A minibinder on the strands of a YtkA-like domain

The binder covers a patch of strands and neighbouring loops on a YtkA-like domain-containing protein from Gemmatimonadota, where nonpolar side chains lie among acidic and basic ones. The first and third helices of the 79-residue binder rest on this surface. All structures here are models, and every verdict on binding is a prediction computed from them, not a measurement.

Target sequence: MNPHGRMATLLLLSTLFAGGCRGEMETGDPGLILDLAISPTPPAVGQARLIISLEDSAGAPVDGAEILVEGNMSHAGMAPVVDTALAEGPGRYGIADFRFTMAGDWVLTLRATLPDGRWVQAGKATNVVGDMGGGR

Starting binder: SEARRRLYRLQRQLVGAFIRFVLAAPRRSPEMTRELRELLERFKRLVREVRERGLLSENEYEDFEWLVRKVEEALRRAQ

Each variant is compared with its parent, the best design so far. Residues belong to the binder unless marked as the target's.

In helix 3, D63 forms a salt bridge with target R99, and K70 with target D83 and D97. Is D63E/K70N likely to make the binder stickier?

Prediction: no, likely far less sticky. No reliable pose emerges. Asparagine cannot form salt bridges, a plausible cost, though the longer acid at 63 may also contribute.

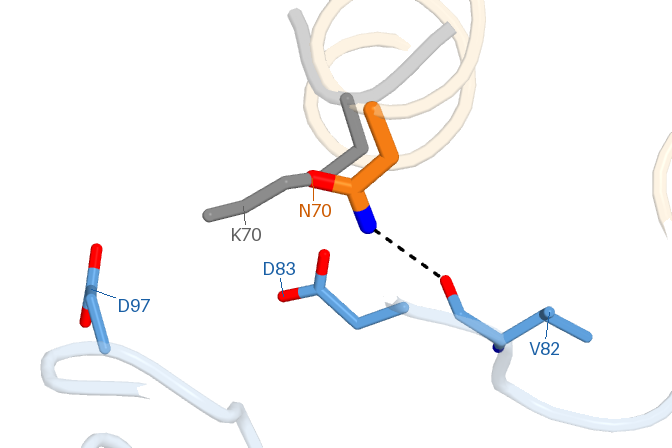
K70N near target V82, D83 and D97, with the old side chain gray, the new one orange and target residues blue. Throughout, dashed lines are the polar contacts of just the one model drawn; the discussion ignores those that don't recur across predictions.

W66, in helix 3, lies against target V81, D83, F98 and R99 and hydrogen-bonds to target D97's backbone. True or false: W66Y and the parent bind about equally?

Prediction: false; the variant binds better and becomes the parent. Tyrosine keeps most of the packing and hydrogen-bonds to target D83, while V15 gains contact with target V82. A smaller ring with a polar tip seems to suit this partly charged site.

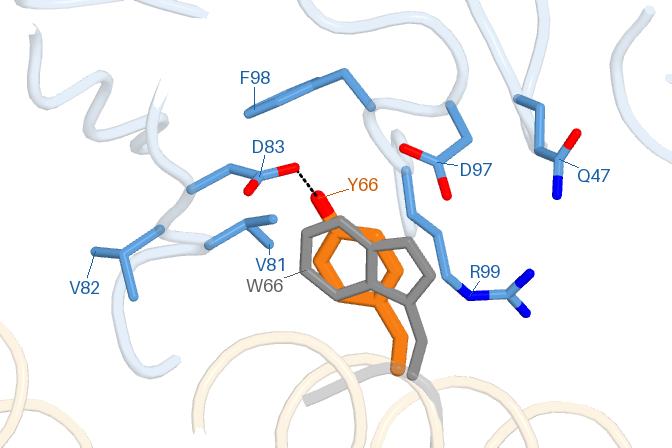
W66Y among target V81, D83, F98 and R99.

In helix 1, R12 touches target A79, while Q13 has no lasting contact. Does R12Y/Q13E weaken binding?

Prediction: no, binding looks unaffected. Y12 packs against target M78 and A79 and hydrogen-bonds to that loop's backbone, while E13 stays free. The added contacts bring no evident gain.

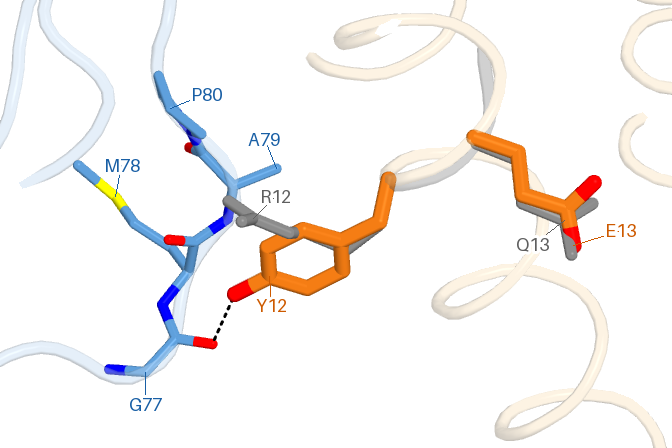
R12Y/Q13E by target G77, M78, A79 and P80.

L23, in helix 1, rests on target L68 and R111. Does L23I improve binding?

Prediction: no, it's roughly neutral. Isoleucine keeps both contacts, probably because it offers similar nonpolar bulk.

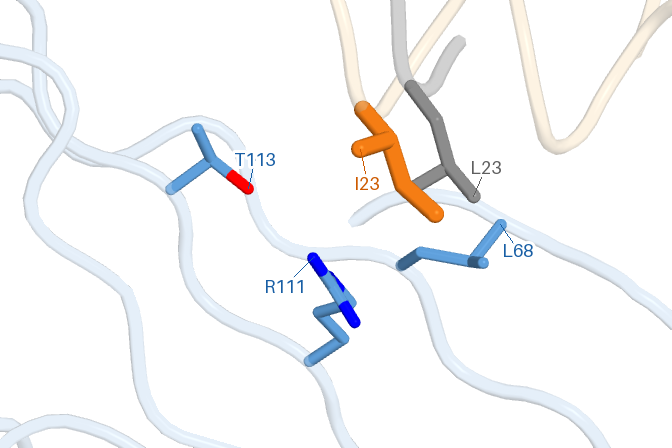
L23I by target L68, R111 and T113.

L10, in helix 1, makes no regular target contact, and R12 meets target A79. How does L10F/R12Y compare with the parent?

Prediction: it binds far worse. The model finds no dependable pose, leaving no contacts to show which replacement is responsible.

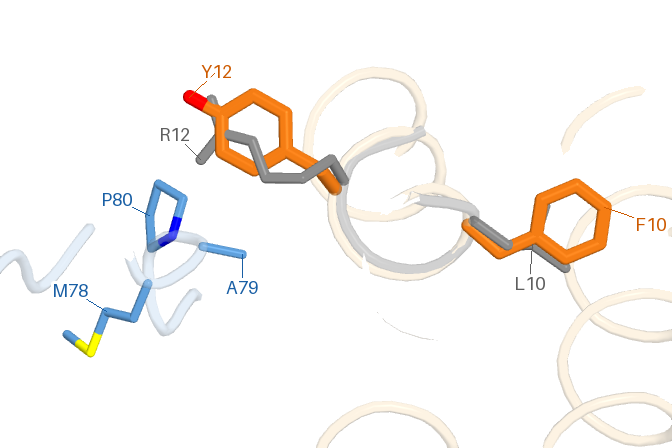
L10F/R12Y laid onto the parent's pose, near target M78, A79 and P80.

R28, in the loop after helix 1, forms a salt bridge with target E66. Is R28L likely to make the binder stickier?

Prediction: no, likely unchanged. Leucine lets go of the target, suggesting that this bridge adds little, perhaps because water competes for the charges.

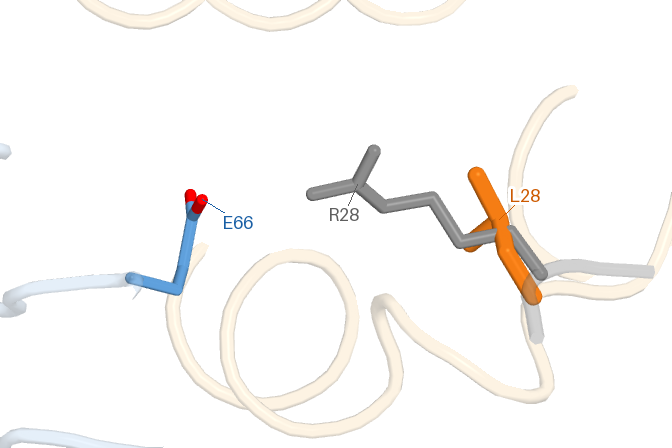
R28L near target E66.

R12 touches target A79, while Y66 packs against target V81, F98 and R99 and bonds to target D83. True or false: R12M/Y66R binds about as well as the parent?

Prediction: false; it binds far worse. No convincing pose forms. Trading the ring for a positive charge beside target R99 is a plausible cause, though R12M is not tested alone.

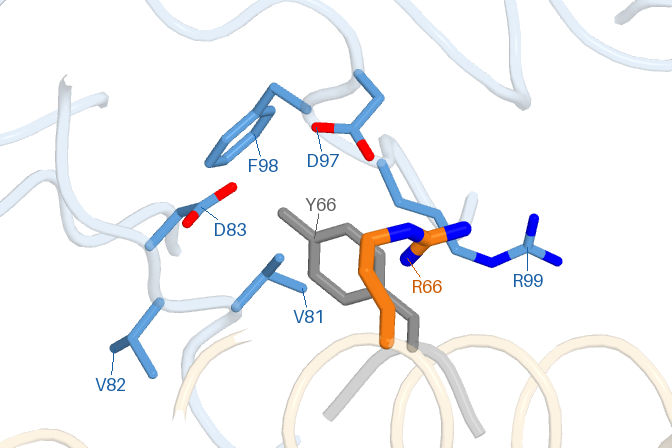
Y66R laid onto the parent's pose, among target V81, D83, F98 and R99.

F18, in helix 1, covers target V82, and E62, in helix 3, pairs with target R99. Does F18L/E62W weaken binding?

Prediction: yes, greatly. L18 still reaches target V82, but W62 only grazes target R99, and V15 and Y66 lose some packing. The missing salt bridge and the smaller side chain at 18 could both matter.

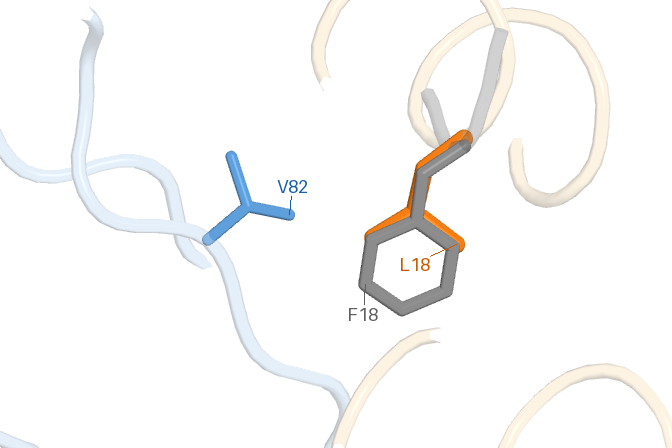
F18L against target V82.

R28 pairs with target E66, and Y66 sits among target V81, D83, F98 and R99. Does R28H/Y66F improve binding?

Prediction: no, it makes binding much worse. H28 loses its partner, F66 retains only target R99, and R77 leaves target T84 and L86. Since R28L is tolerated, suspicion falls on the missing tyrosine hydroxyl.

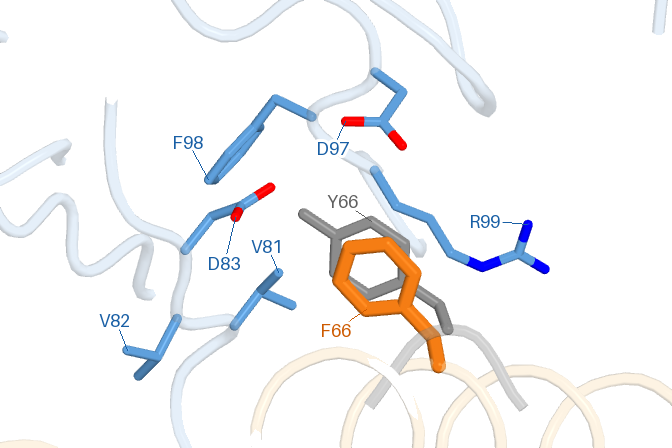
Y66F by target V81, D83, F98 and R99.

E62 bridges to target R99, which Y66 also touches, along with target V81, D83 and F98. How does E62W/Y66I compare with the parent?

Prediction: it binds far worse. W62 hardly reaches target R99, I66 touches nothing but that residue, and R77 again detaches. Losing the charge pair, the ring and the hydroxyl together probably loosens helix 3.

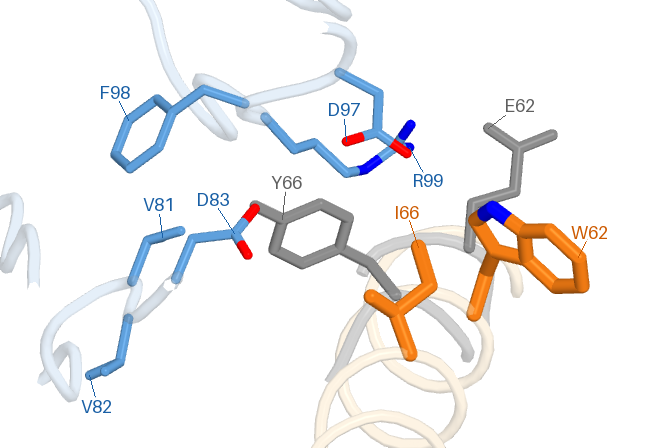
E62W/Y66I by target V81, D83, F98 and R99.

In helix 1, V15 rests on target P80 and V82, and I19 on target L68 and V82. Is V15K/I19Y likely to make the binder stickier?

Prediction: no, likely far less sticky. The binder shifts: K15 finds no partner, Y19 keeps only target V82, and E62 loses its salt bridge. Lysine may fit the nonpolar spot poorly, or tyrosine may be too bulky.

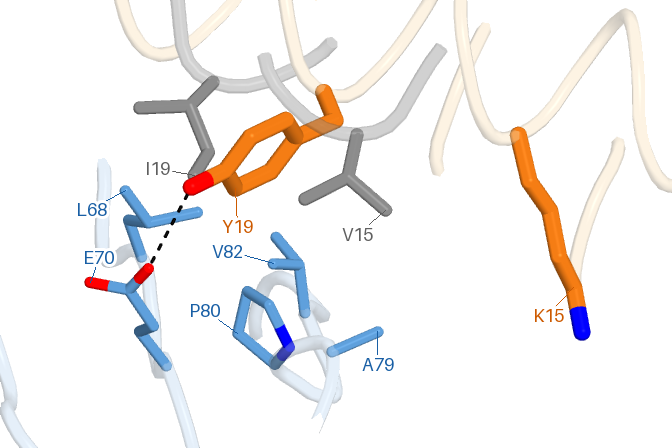
V15K/I19Y near target L68, E70, P80 and V82.

R12 lies against target A79. True or false: R12Y alone and the parent bind about equally?

Prediction: false; the variant binds far worse. It adopts a different pose, with Y12 off the target. The contacts don't explain why the same replacement is tolerated alongside Q13E.

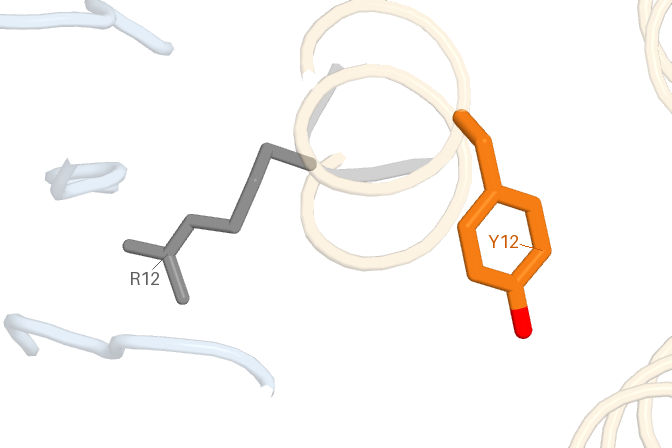
R12Y with the old binder laid onto the new pose, where no target residue is close enough to draw.

L23 touches target L68 and R111. Does L23K weaken binding?

Prediction: no, binding looks unaffected. Lysine keeps both contacts despite the nearby positive charge of target R111. Its hydrocarbon stem probably stands in for leucine.

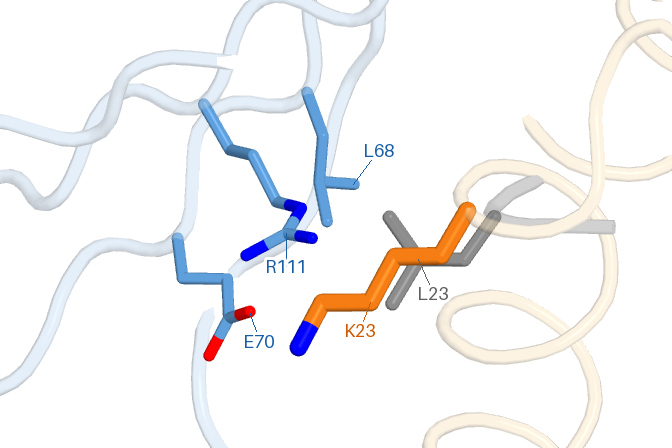
L23K by target L68, E70 and R111.

I19 packs against target L68 and V82, while L39, in helix 2, has no stable target contact. Does I19K/L39V improve binding?

Prediction: yes, and this variant becomes the parent. K19 preserves the packing and adds a salt bridge to target E70, while V39 stays off the interface. A nonpolar stem with a positive tip matches this spot well, although a contribution from L39V cannot be excluded.

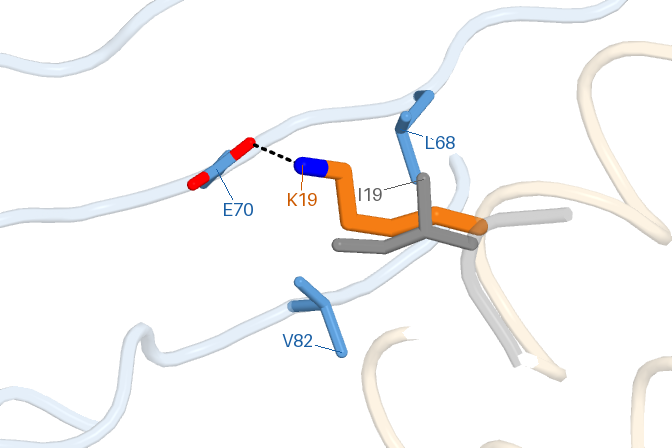
I19K with target L68, E70 and V82.

E62 and D63 both pair with target R99, and D63 also touches target T101. How does E62W/D63Y compare with the parent?

Prediction: it binds far worse. W62 packs against target G46 and R99, and Y63 against target V81 and T101, with a hydrogen bond to target P80's backbone. These contacts apparently cannot make up for the lost salt bridges.

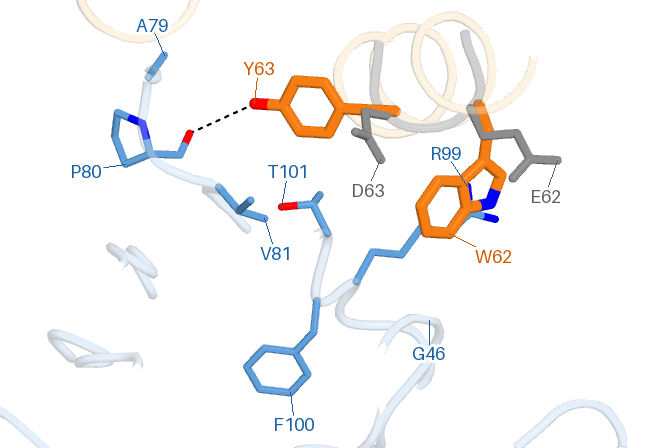
E62W/D63Y among target G46, P80, V81, R99 and T101.

L23 still rests on target L68 and R111. Is L23I likely to make the current parent stickier?

Prediction: no, likely unchanged. Both contacts persist, so the exact branching of this side chain seems unimportant.

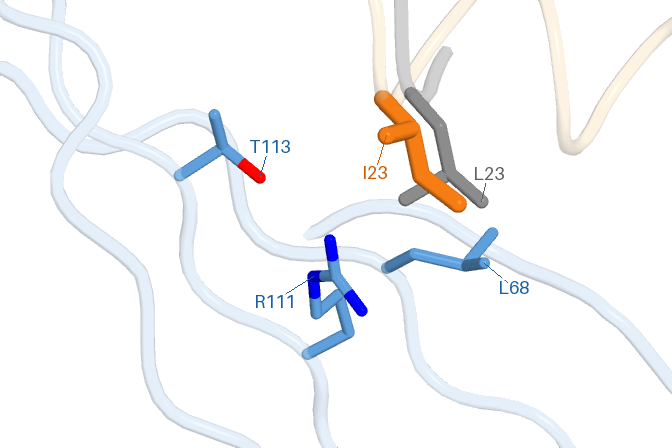
L23I beside target L68, R111 and T113.

K19 touches target L68 and V82 and pairs with target E70, while R28 pairs with target E66. True or false: K19M/R28E binds about as well as the parent?

Prediction: false; it binds far worse. Both bridges vanish, M19 loses target L68, and the loop residues A25 and P26 leave the target. Losing the lysine's charge may hurt, as may repulsion between E28 and target E66.

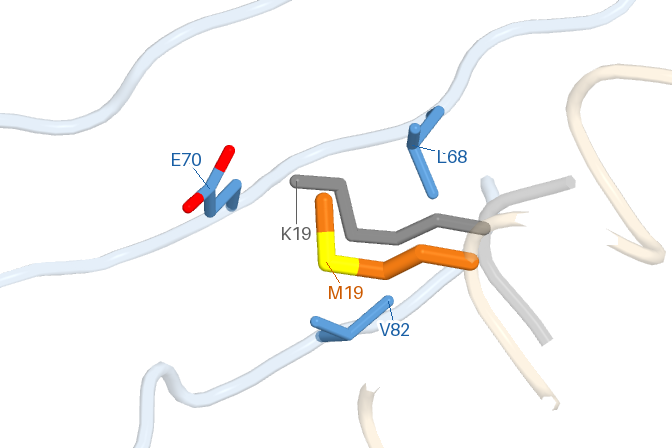
K19M by target L68, E70 and V82.

L23 meets target L68 and R111, and D63 meets target R99 and T101. Does L23E/D63N weaken binding?

Prediction: yes, greatly. E23 scarcely contacts either partner, and N63 offers target R99 a hydrogen bond in place of a salt bridge. Poorer packing at 23 and the lost charge at 63 are both plausible causes.

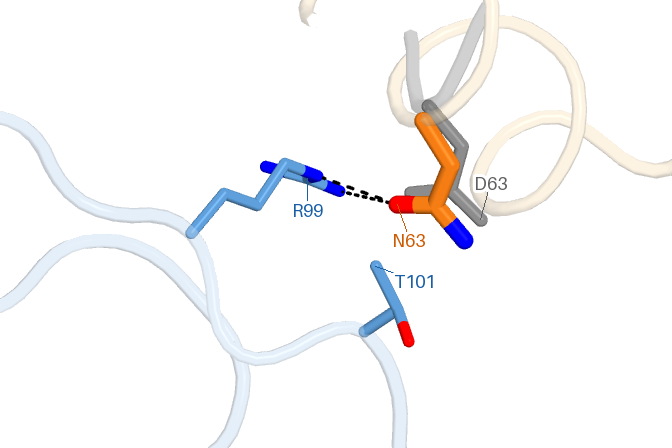
D63N by target R99 and T101.

In this parent, V15 touches target V82. Does V15I improve binding?

Prediction: no, it's roughly neutral. Isoleucine also reaches target P80, but Q11 loses target A79, so the changes may cancel.

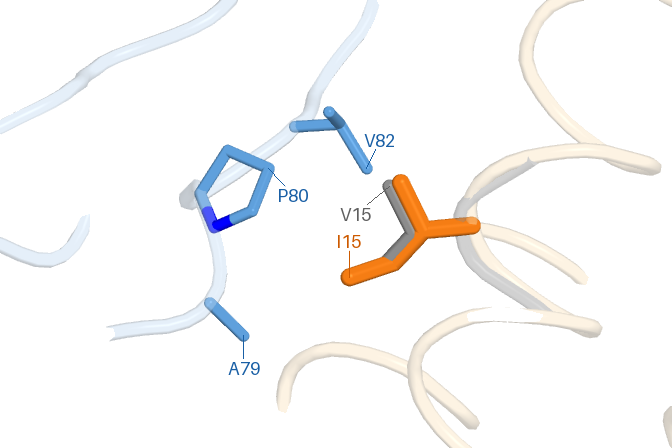
V15I by target A79, P80 and V82.

The best design carries I19K/L39V/W66Y and is predicted to bind far better than the starting binder, with a confidently modelled interface.

Final binder: SEARRRLYRLQRQLVGAFKRFVLAAPRRSPEMTRELREVLERFKRLVREVRERGLLSENEYEDFEYLVRKVEEALRRAQ

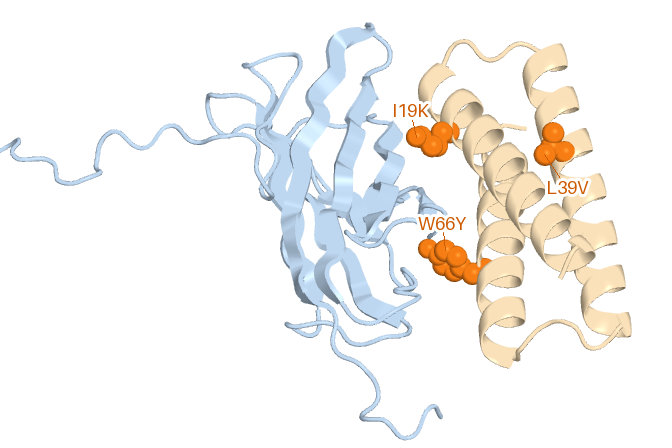
The final complex, with the target pale blue, the binder pale orange and side chains that differ from the start as orange spheres.

On helix 3, the predictions favor tyrosine at 66, its ring against target V81, F98 and R99 and its hydroxyl toward target D83. They favor keeping the acids at 62 and 63 beside target R99, and lysine at 70 between target D83 and D97. On helix 1, they favor nonpolar cover for target V82, with valine or isoleucine at 15 and phenylalanine at 18, plus lysine at 19 reaching target E70. Position 23 accepts leucine, isoleucine or lysine, and the salt bridge from 28 looks dispensable.

The changes to avoid, judged mostly from paired replacements, are removing the acids that face target R99, giving up the ring or hydroxyl at 66, putting a charge at 15 or an acid at 23 or 28, and placing tyrosine at 12 on its own.